Editing a minibinder against an Fe2OG dioxygenase domain-containing protein

The target was an Fe2OG dioxygenase domain-containing protein.

Target sequence: MNYGLFYKQVSFNRQSMQVVNTALSGNNFKWEDGKLFDQDKKEAKRKSKIAWVRDEQLYLLLLRMVKSINRDAGWNLNIGGIEPVQYGLYDVGGTYSWHVDQHPRPVRGNVRKISMSLFLNDDYEGGEFDLELYSPAEKIRYKTFKLKPGSAIFFQADQWHRVRPVTSGVRKSVVAWFYGPPYV

Starting binder sequence: EIFIGFSILRRLADPNLTPEERREVKREARARVRWQAEQRYGDDPERVERIMRQLNGVLRNFNGRLRFYRLV

Every structure and every shift in binding described here came from computation, not from measurement.

Trial 1 made E24→D/W35→L in the binder's second helix, and predicted binding was reduced. One edit shortened an acid, and the other traded a broad aromatic ring for a smaller aliphatic group. Neither version could be placed reliably on the target, so contacts did not explain the loss. The starting sequence remained the working design.

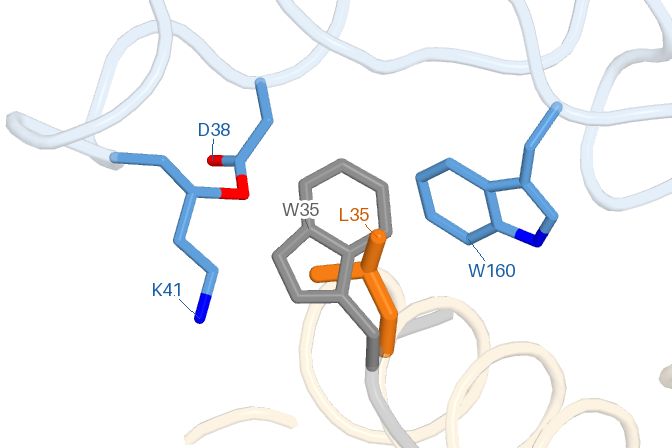
W35→L near target D38, K41 and W160, with the old binder overlaid on the new pose; in close-ups the old side chain is gray, the new one orange and target residues blue. Each close-up shows one of several predicted models, with close polar atoms joined by dashes; the text goes by what most predictions agree on, which may be fewer bonds.

Trial 2, E28→Q in the second helix, was expected to hurt. Glutamine keeps roughly the shape of glutamate without its charge, so the charge may have mattered, although the docking was too uncertain to identify a partner.

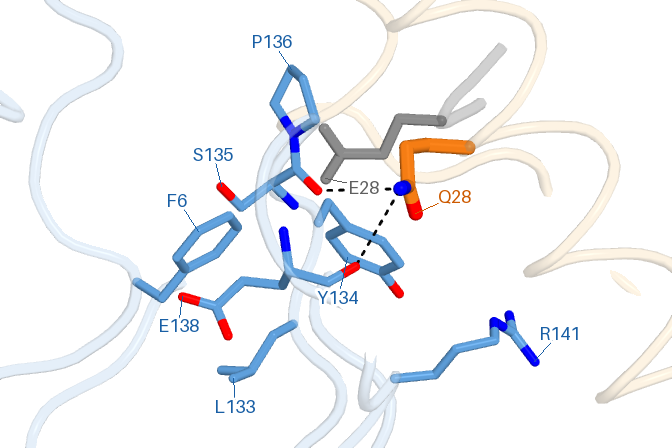
E28→Q beside target Y134, S135, P136 and R141.

In trial 3, R10→E/R70→Q made the modelled interface deteriorate. The pair reversed a positive charge in the first helix and removed another from the C-terminal loop. Their effects could not be separated, and the binder's placement remained unclear.

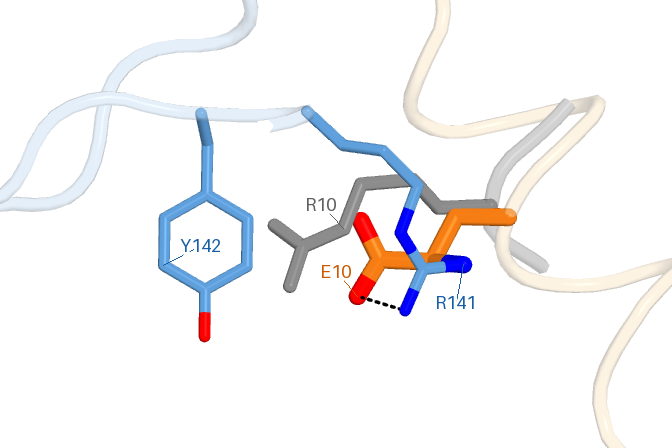
R10→E near target R141 and Y142, with the old binder overlaid on the new pose.

Trial 4 tried E24→M and left predicted binding essentially unchanged. The methionine, in the second helix, found no consistent partner on the target, which may be why its hydrophobic surface brought no benefit. The edit was not kept.

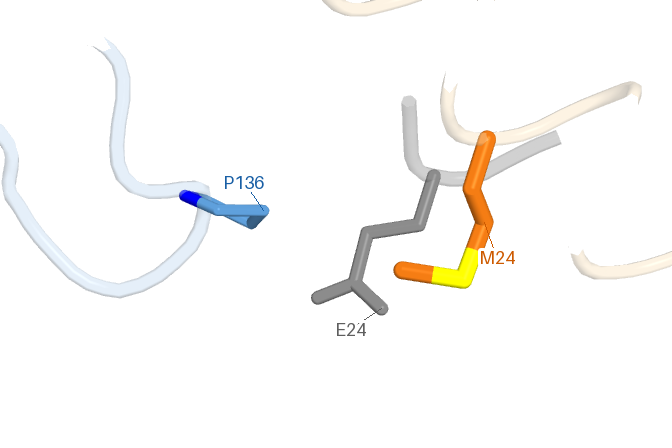
E24→M with target P136.

With S7→A in trial 5, predicted binding was reduced. Alanine removed a hydroxyl from the first helix, and with it any chance of a side-chain hydrogen bond there, but neither model was dependable enough to show such a bond.

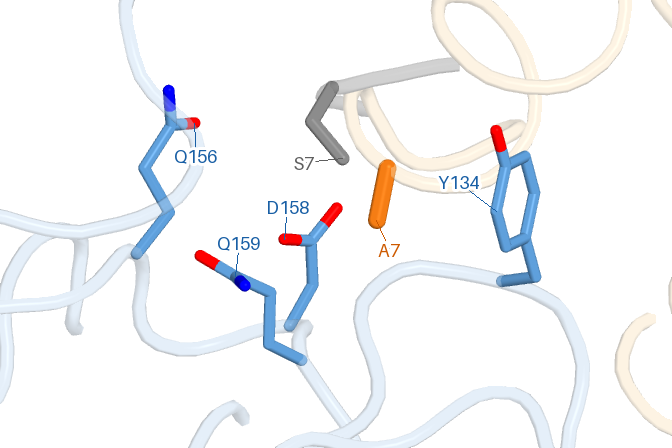
S7→A near target Y134, Q156, D158 and Q159.

Trial 6 introduced F3→Q, and the modelled interface deteriorated. A polar amide replaced an aromatic ring in the N-terminal loop. With both poses in doubt, the loss could not be traced to a contact.

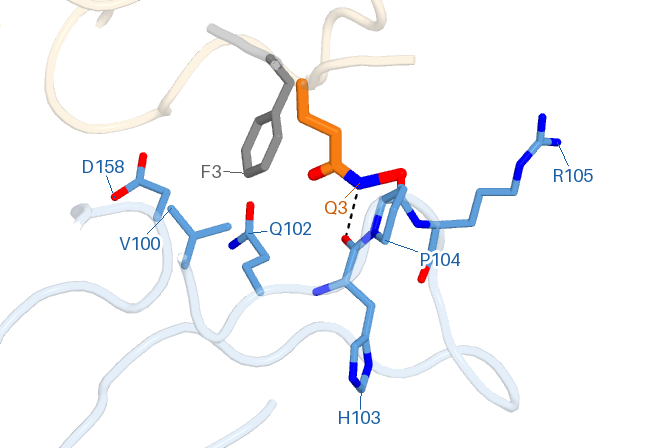
F3→Q with target V100, Q102, H103 and P104.

The edit in trial 7, D14→N, was expected to hurt. It neutralized an acid in the loop after the first helix while preserving its size. That suggested a preference for the carboxylate, though no trustworthy pose showed why.

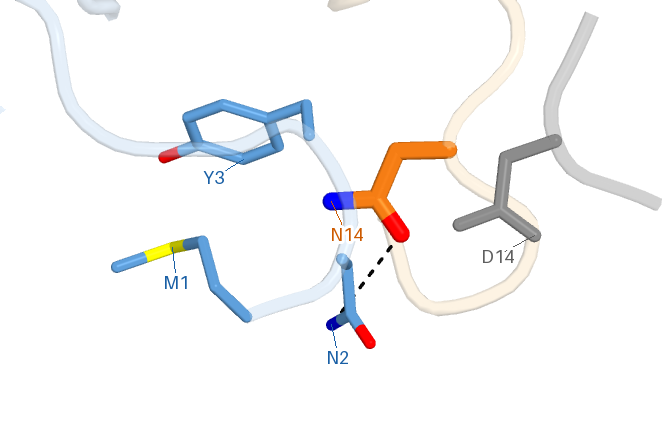
D14→N beside target M1, N2 and Y3.

Trial 8 made F68→Y, and predicted binding stayed about the same. The tyrosine, in the C-terminal loop, lay against target P104, R105 and P106. Aromatic rings often pair well with prolines, but phenylalanine already offered a ring, and the added hydroxyl apparently contributed little. F68 was retained.

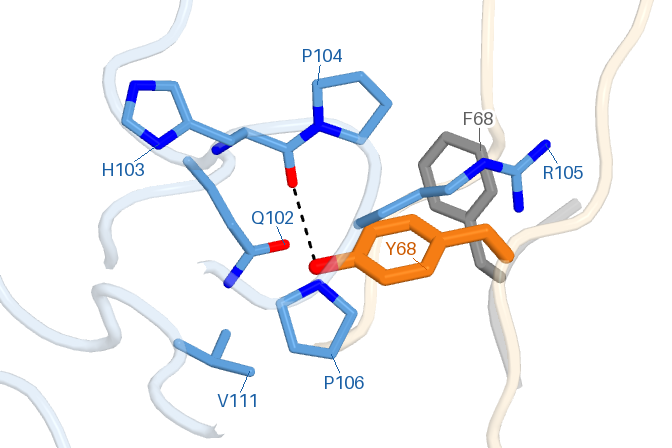
F68→Y with target P104, R105, P106 and V111.

In trial 9, R32→F reduced predicted binding. A flexible, positively charged side chain in the second helix became a rigid, hydrophobic one. The placement was too uncertain for a structural explanation, and the working design was still the starting sequence.

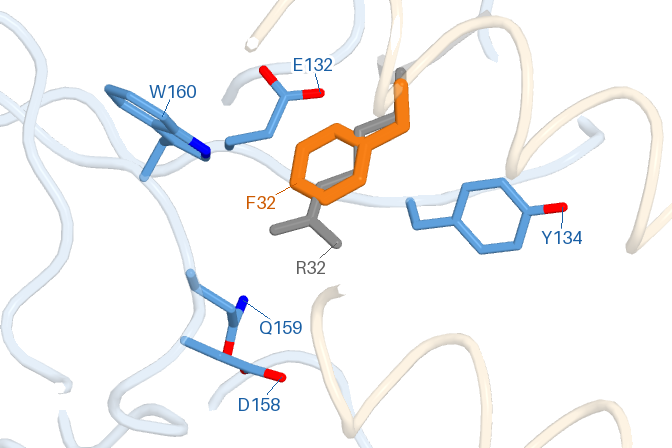
R32→F near target E132, Y134, D158 and W160.

Trial 10 made S7→T, and predicted binding was improved. The binder now had a well-defined pose, in which T7 on the first helix rested against target Y3 and Y134 and hydrogen-bonded to target Q156 and D158, with its backbone also bonding to D158. Threonine keeps serine's hydroxyl and adds a methyl group. Since alanine had fared worse, this site plausibly rewarded a hydroxyl together with a little nonpolar bulk. The variant became the working design.

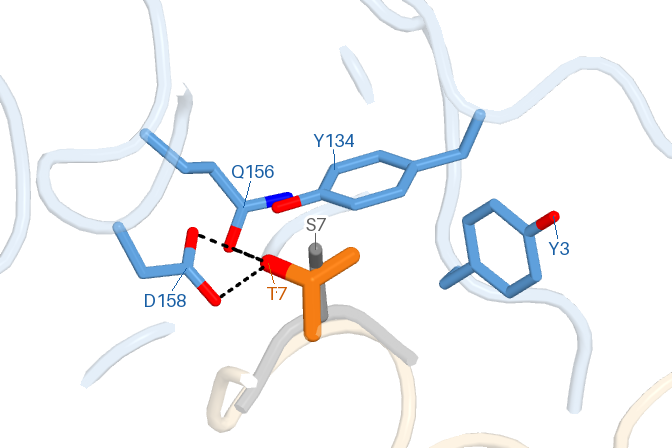
S7→T among target Y3, Y134, Q156 and D158.

Trial 11 combined I8→F/R40→G, and the modelled interface deteriorated sharply. In the working design, I8 on the first helix touched target Y134, and R40 on the second lay against target W160. The variant had no reliable placement. Phenylalanine may have crowded its site, while glycine removed a side chain and could have loosened the helix, but neither edit was tested alone.

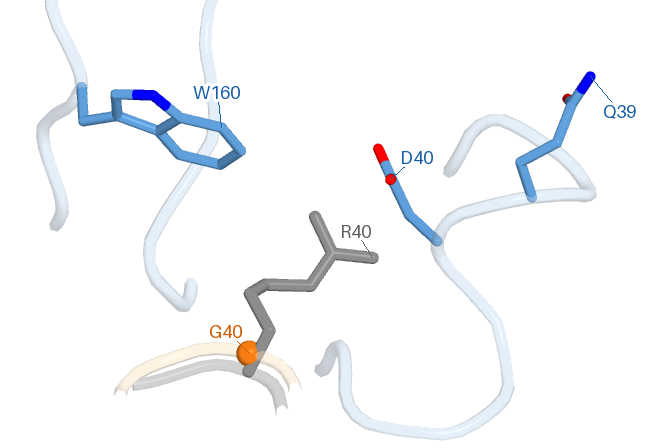
R40→G near target Q39, D40 and W160, with the variant overlaid on the earlier design's pose.

In trial 12, R10→Q/R40→Y greatly reduced predicted binding. Binder R10 had hydrogen-bonded to the backbone of target W75 and leaned on target Y183, and glutamine may have been too short to do the same. Tyrosine might also have fitted less well than the flexible R40 beside target W160. The pose again became uncertain. This trial and the previous one both replaced R40, but each carried another edit, so the case for that arginine was only suggestive. Neither pair was kept.

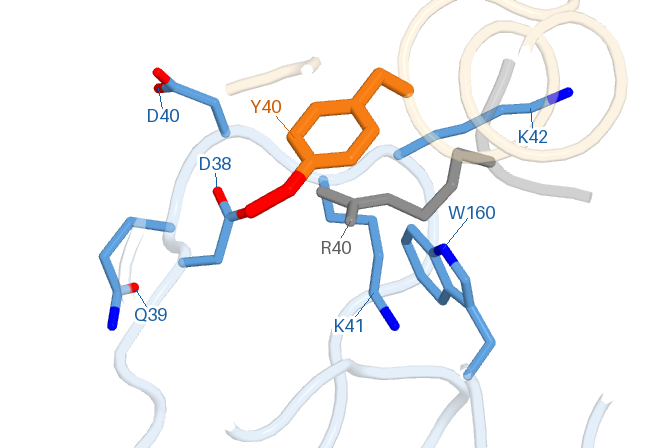
R40→Y with target D38, D40, K41 and W160.

Trial 13 made E1→M/F3→Q, and the modelled interface improved greatly. In the N-terminal loop, binder E1 had only grazed target P104 and W160, while F3 sat against target V100. Afterwards, binder M1 and Q3 both rested on target P104, and Q3 hydrogen-bonded to target Q102. A nonpolar chain suits a proline ring, and glutamine amides can pair with each other.

Contacts also shifted farther away. Binder T7, W35 and Q39 gained packing against target D158, W160 and W98, respectively. Meanwhile, binder T7 lost its hydrogen bond to target Q156, I8 left target Y134, and R32 lost its bond to the backbone of target D158. F3→Q alone had been unfavorable in trial 6, so its effect may have depended on the new methionine or threonine, or the methionine may have outweighed its cost. Both edits entered the working design.

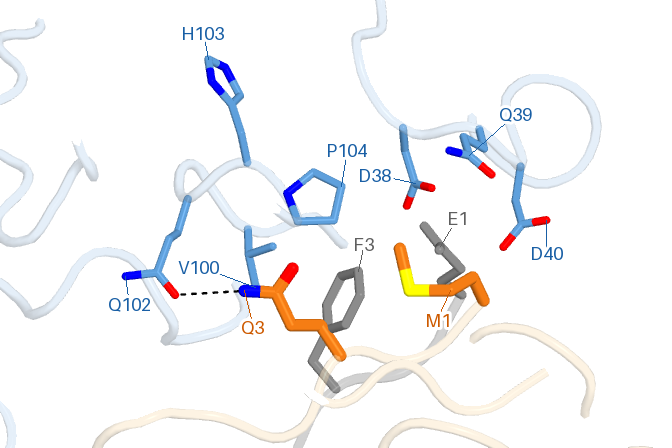
E1→M/F3→Q with target V100, Q102, H103 and P104.

Trial 14, F6→I/R11→E in the first helix, was expected to hurt considerably. Binder F6 had contacted target Q102 and Y183. Isoleucine kept the Y183 contact and the backbone hydrogen bond to target D158, but pressed against D158 instead of Q102. Binder R11 had lain along target Y3, whereas glutamate made no lasting contact. Hydrogen bonds from binder Q3 to target Q102 and from binder R70 to the backbone of target P104 also disappeared. Perhaps the ring had helped organize this region, though the charge reversal could also have been responsible. The pair was discarded.

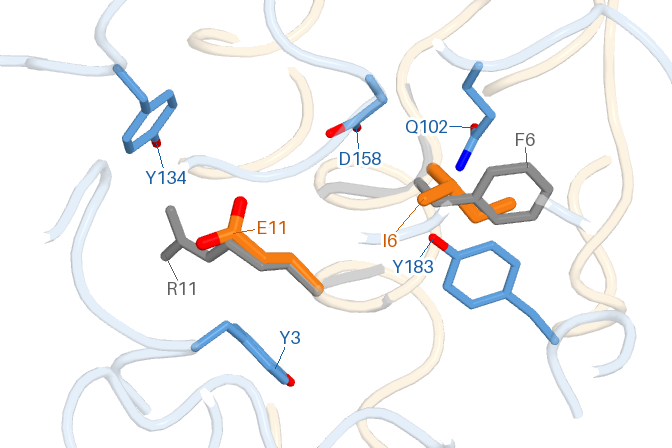
F6→I/R11→E with target Y3, Q102, D158 and Y183.

With E28→A/F68→L in trial 15, predicted binding fell steeply. Binder E28 had formed a salt bridge with target R141 and contacted target Y134, S135 and P136, of which alanine reached only P136. That charge pairing might also explain the loss with E28→Q in trial 2. Binder F68 had spanned target P104, R105, P106 and V111, but leucine touched only P104. Because tyrosine had been tolerated earlier, a broad ring seemed the useful feature.

Elsewhere, binder T7 and R32 regained their hydrogen bonds to target Q156 and the D158 backbone, respectively. However, binder I2 parted from target W160, Q3 lost its bond to target Q102, and T7 no longer packed against target D158. The restored bonds evidently did not compensate, and the working design stayed as it was.

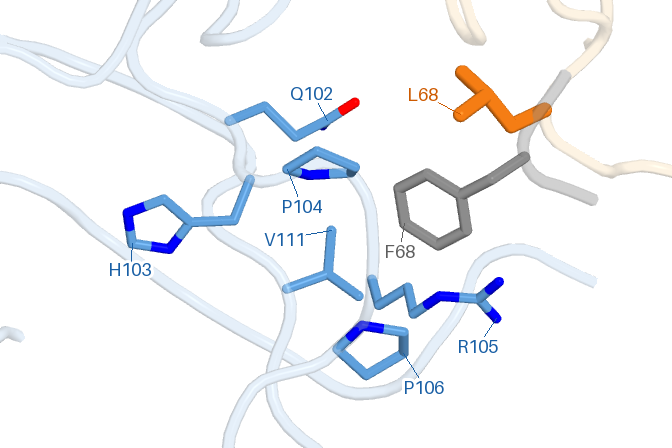
F68→L beside target P104, R105, P106 and V111.

Trial 16 made D14→I/N16→D, and the modelled interface deteriorated severely. In the loop after the first helix, binder D14 had hydrogen-bonded to the backbone of target M1, while N16 had no regular partner. The variant could not be positioned with confidence. An isoleucine side chain cannot form that bond, and D14→N had also been unfavorable, so losing the aspartate was a plausible cause, although the new charge at position 16 could have contributed. Neither edit was carried forward.

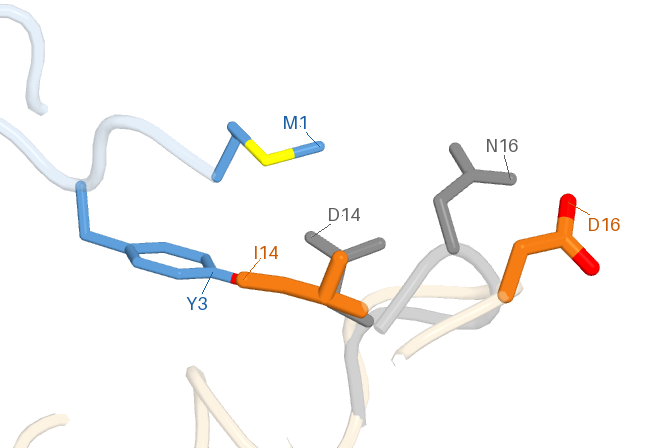
D14→I/N16→D near target M1 and Y3, with the variant overlaid on the earlier design's pose.

The best design overall came from trial 13 and carried E1→M/F3→Q/S7→T. Its predicted binding was greatly improved over the start, and its interface was modelled with confidence.

Final binder sequence: MIQIGFTILRRLADPNLTPEERREVKREARARVRWQAEQRYGDDPERVERIMRQLNGVLRNFNGRLRFYRLV

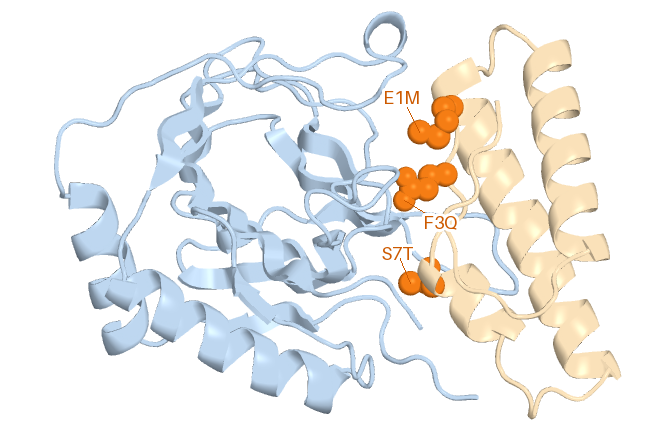
The whole final complex, with the target pale blue, the binder pale orange and the side chains that differ from the start shown as orange spheres.

For this target, the predictions favored threonine at binder position 7, whose small, branched, hydroxyl-bearing side chain fitted against target Q156 and D158. It was the only single edit expected to help. With it in place, they favored binder M1 and Q3 together, offering nonpolar surface and an amide to the target loop around Q102 and P104.

The modelled interface also drew on aromatic rings: binder F6 against target Q102 and Y183, W35 against target W98 and W160, and F68 across target P104 to P106. Charges were matched, with binder E28 opposite target R141, R32 opposite target E132, and the untested R47 opposite target E43. Binder R10, R40 and R70 supplied long side chains that combined packing with hydrogen bonds to the target backbone, while R11 and D14 met the target's N-terminus.

The predictions argued against shrinking those rings, neutralizing binder D14 or E28, replacing the contacting arginines, or removing the hydroxyl at position 7. That advice was firmest at positions 7, 14, 28 and 32, where edits were tested singly, and more tentative where it rested on pairs.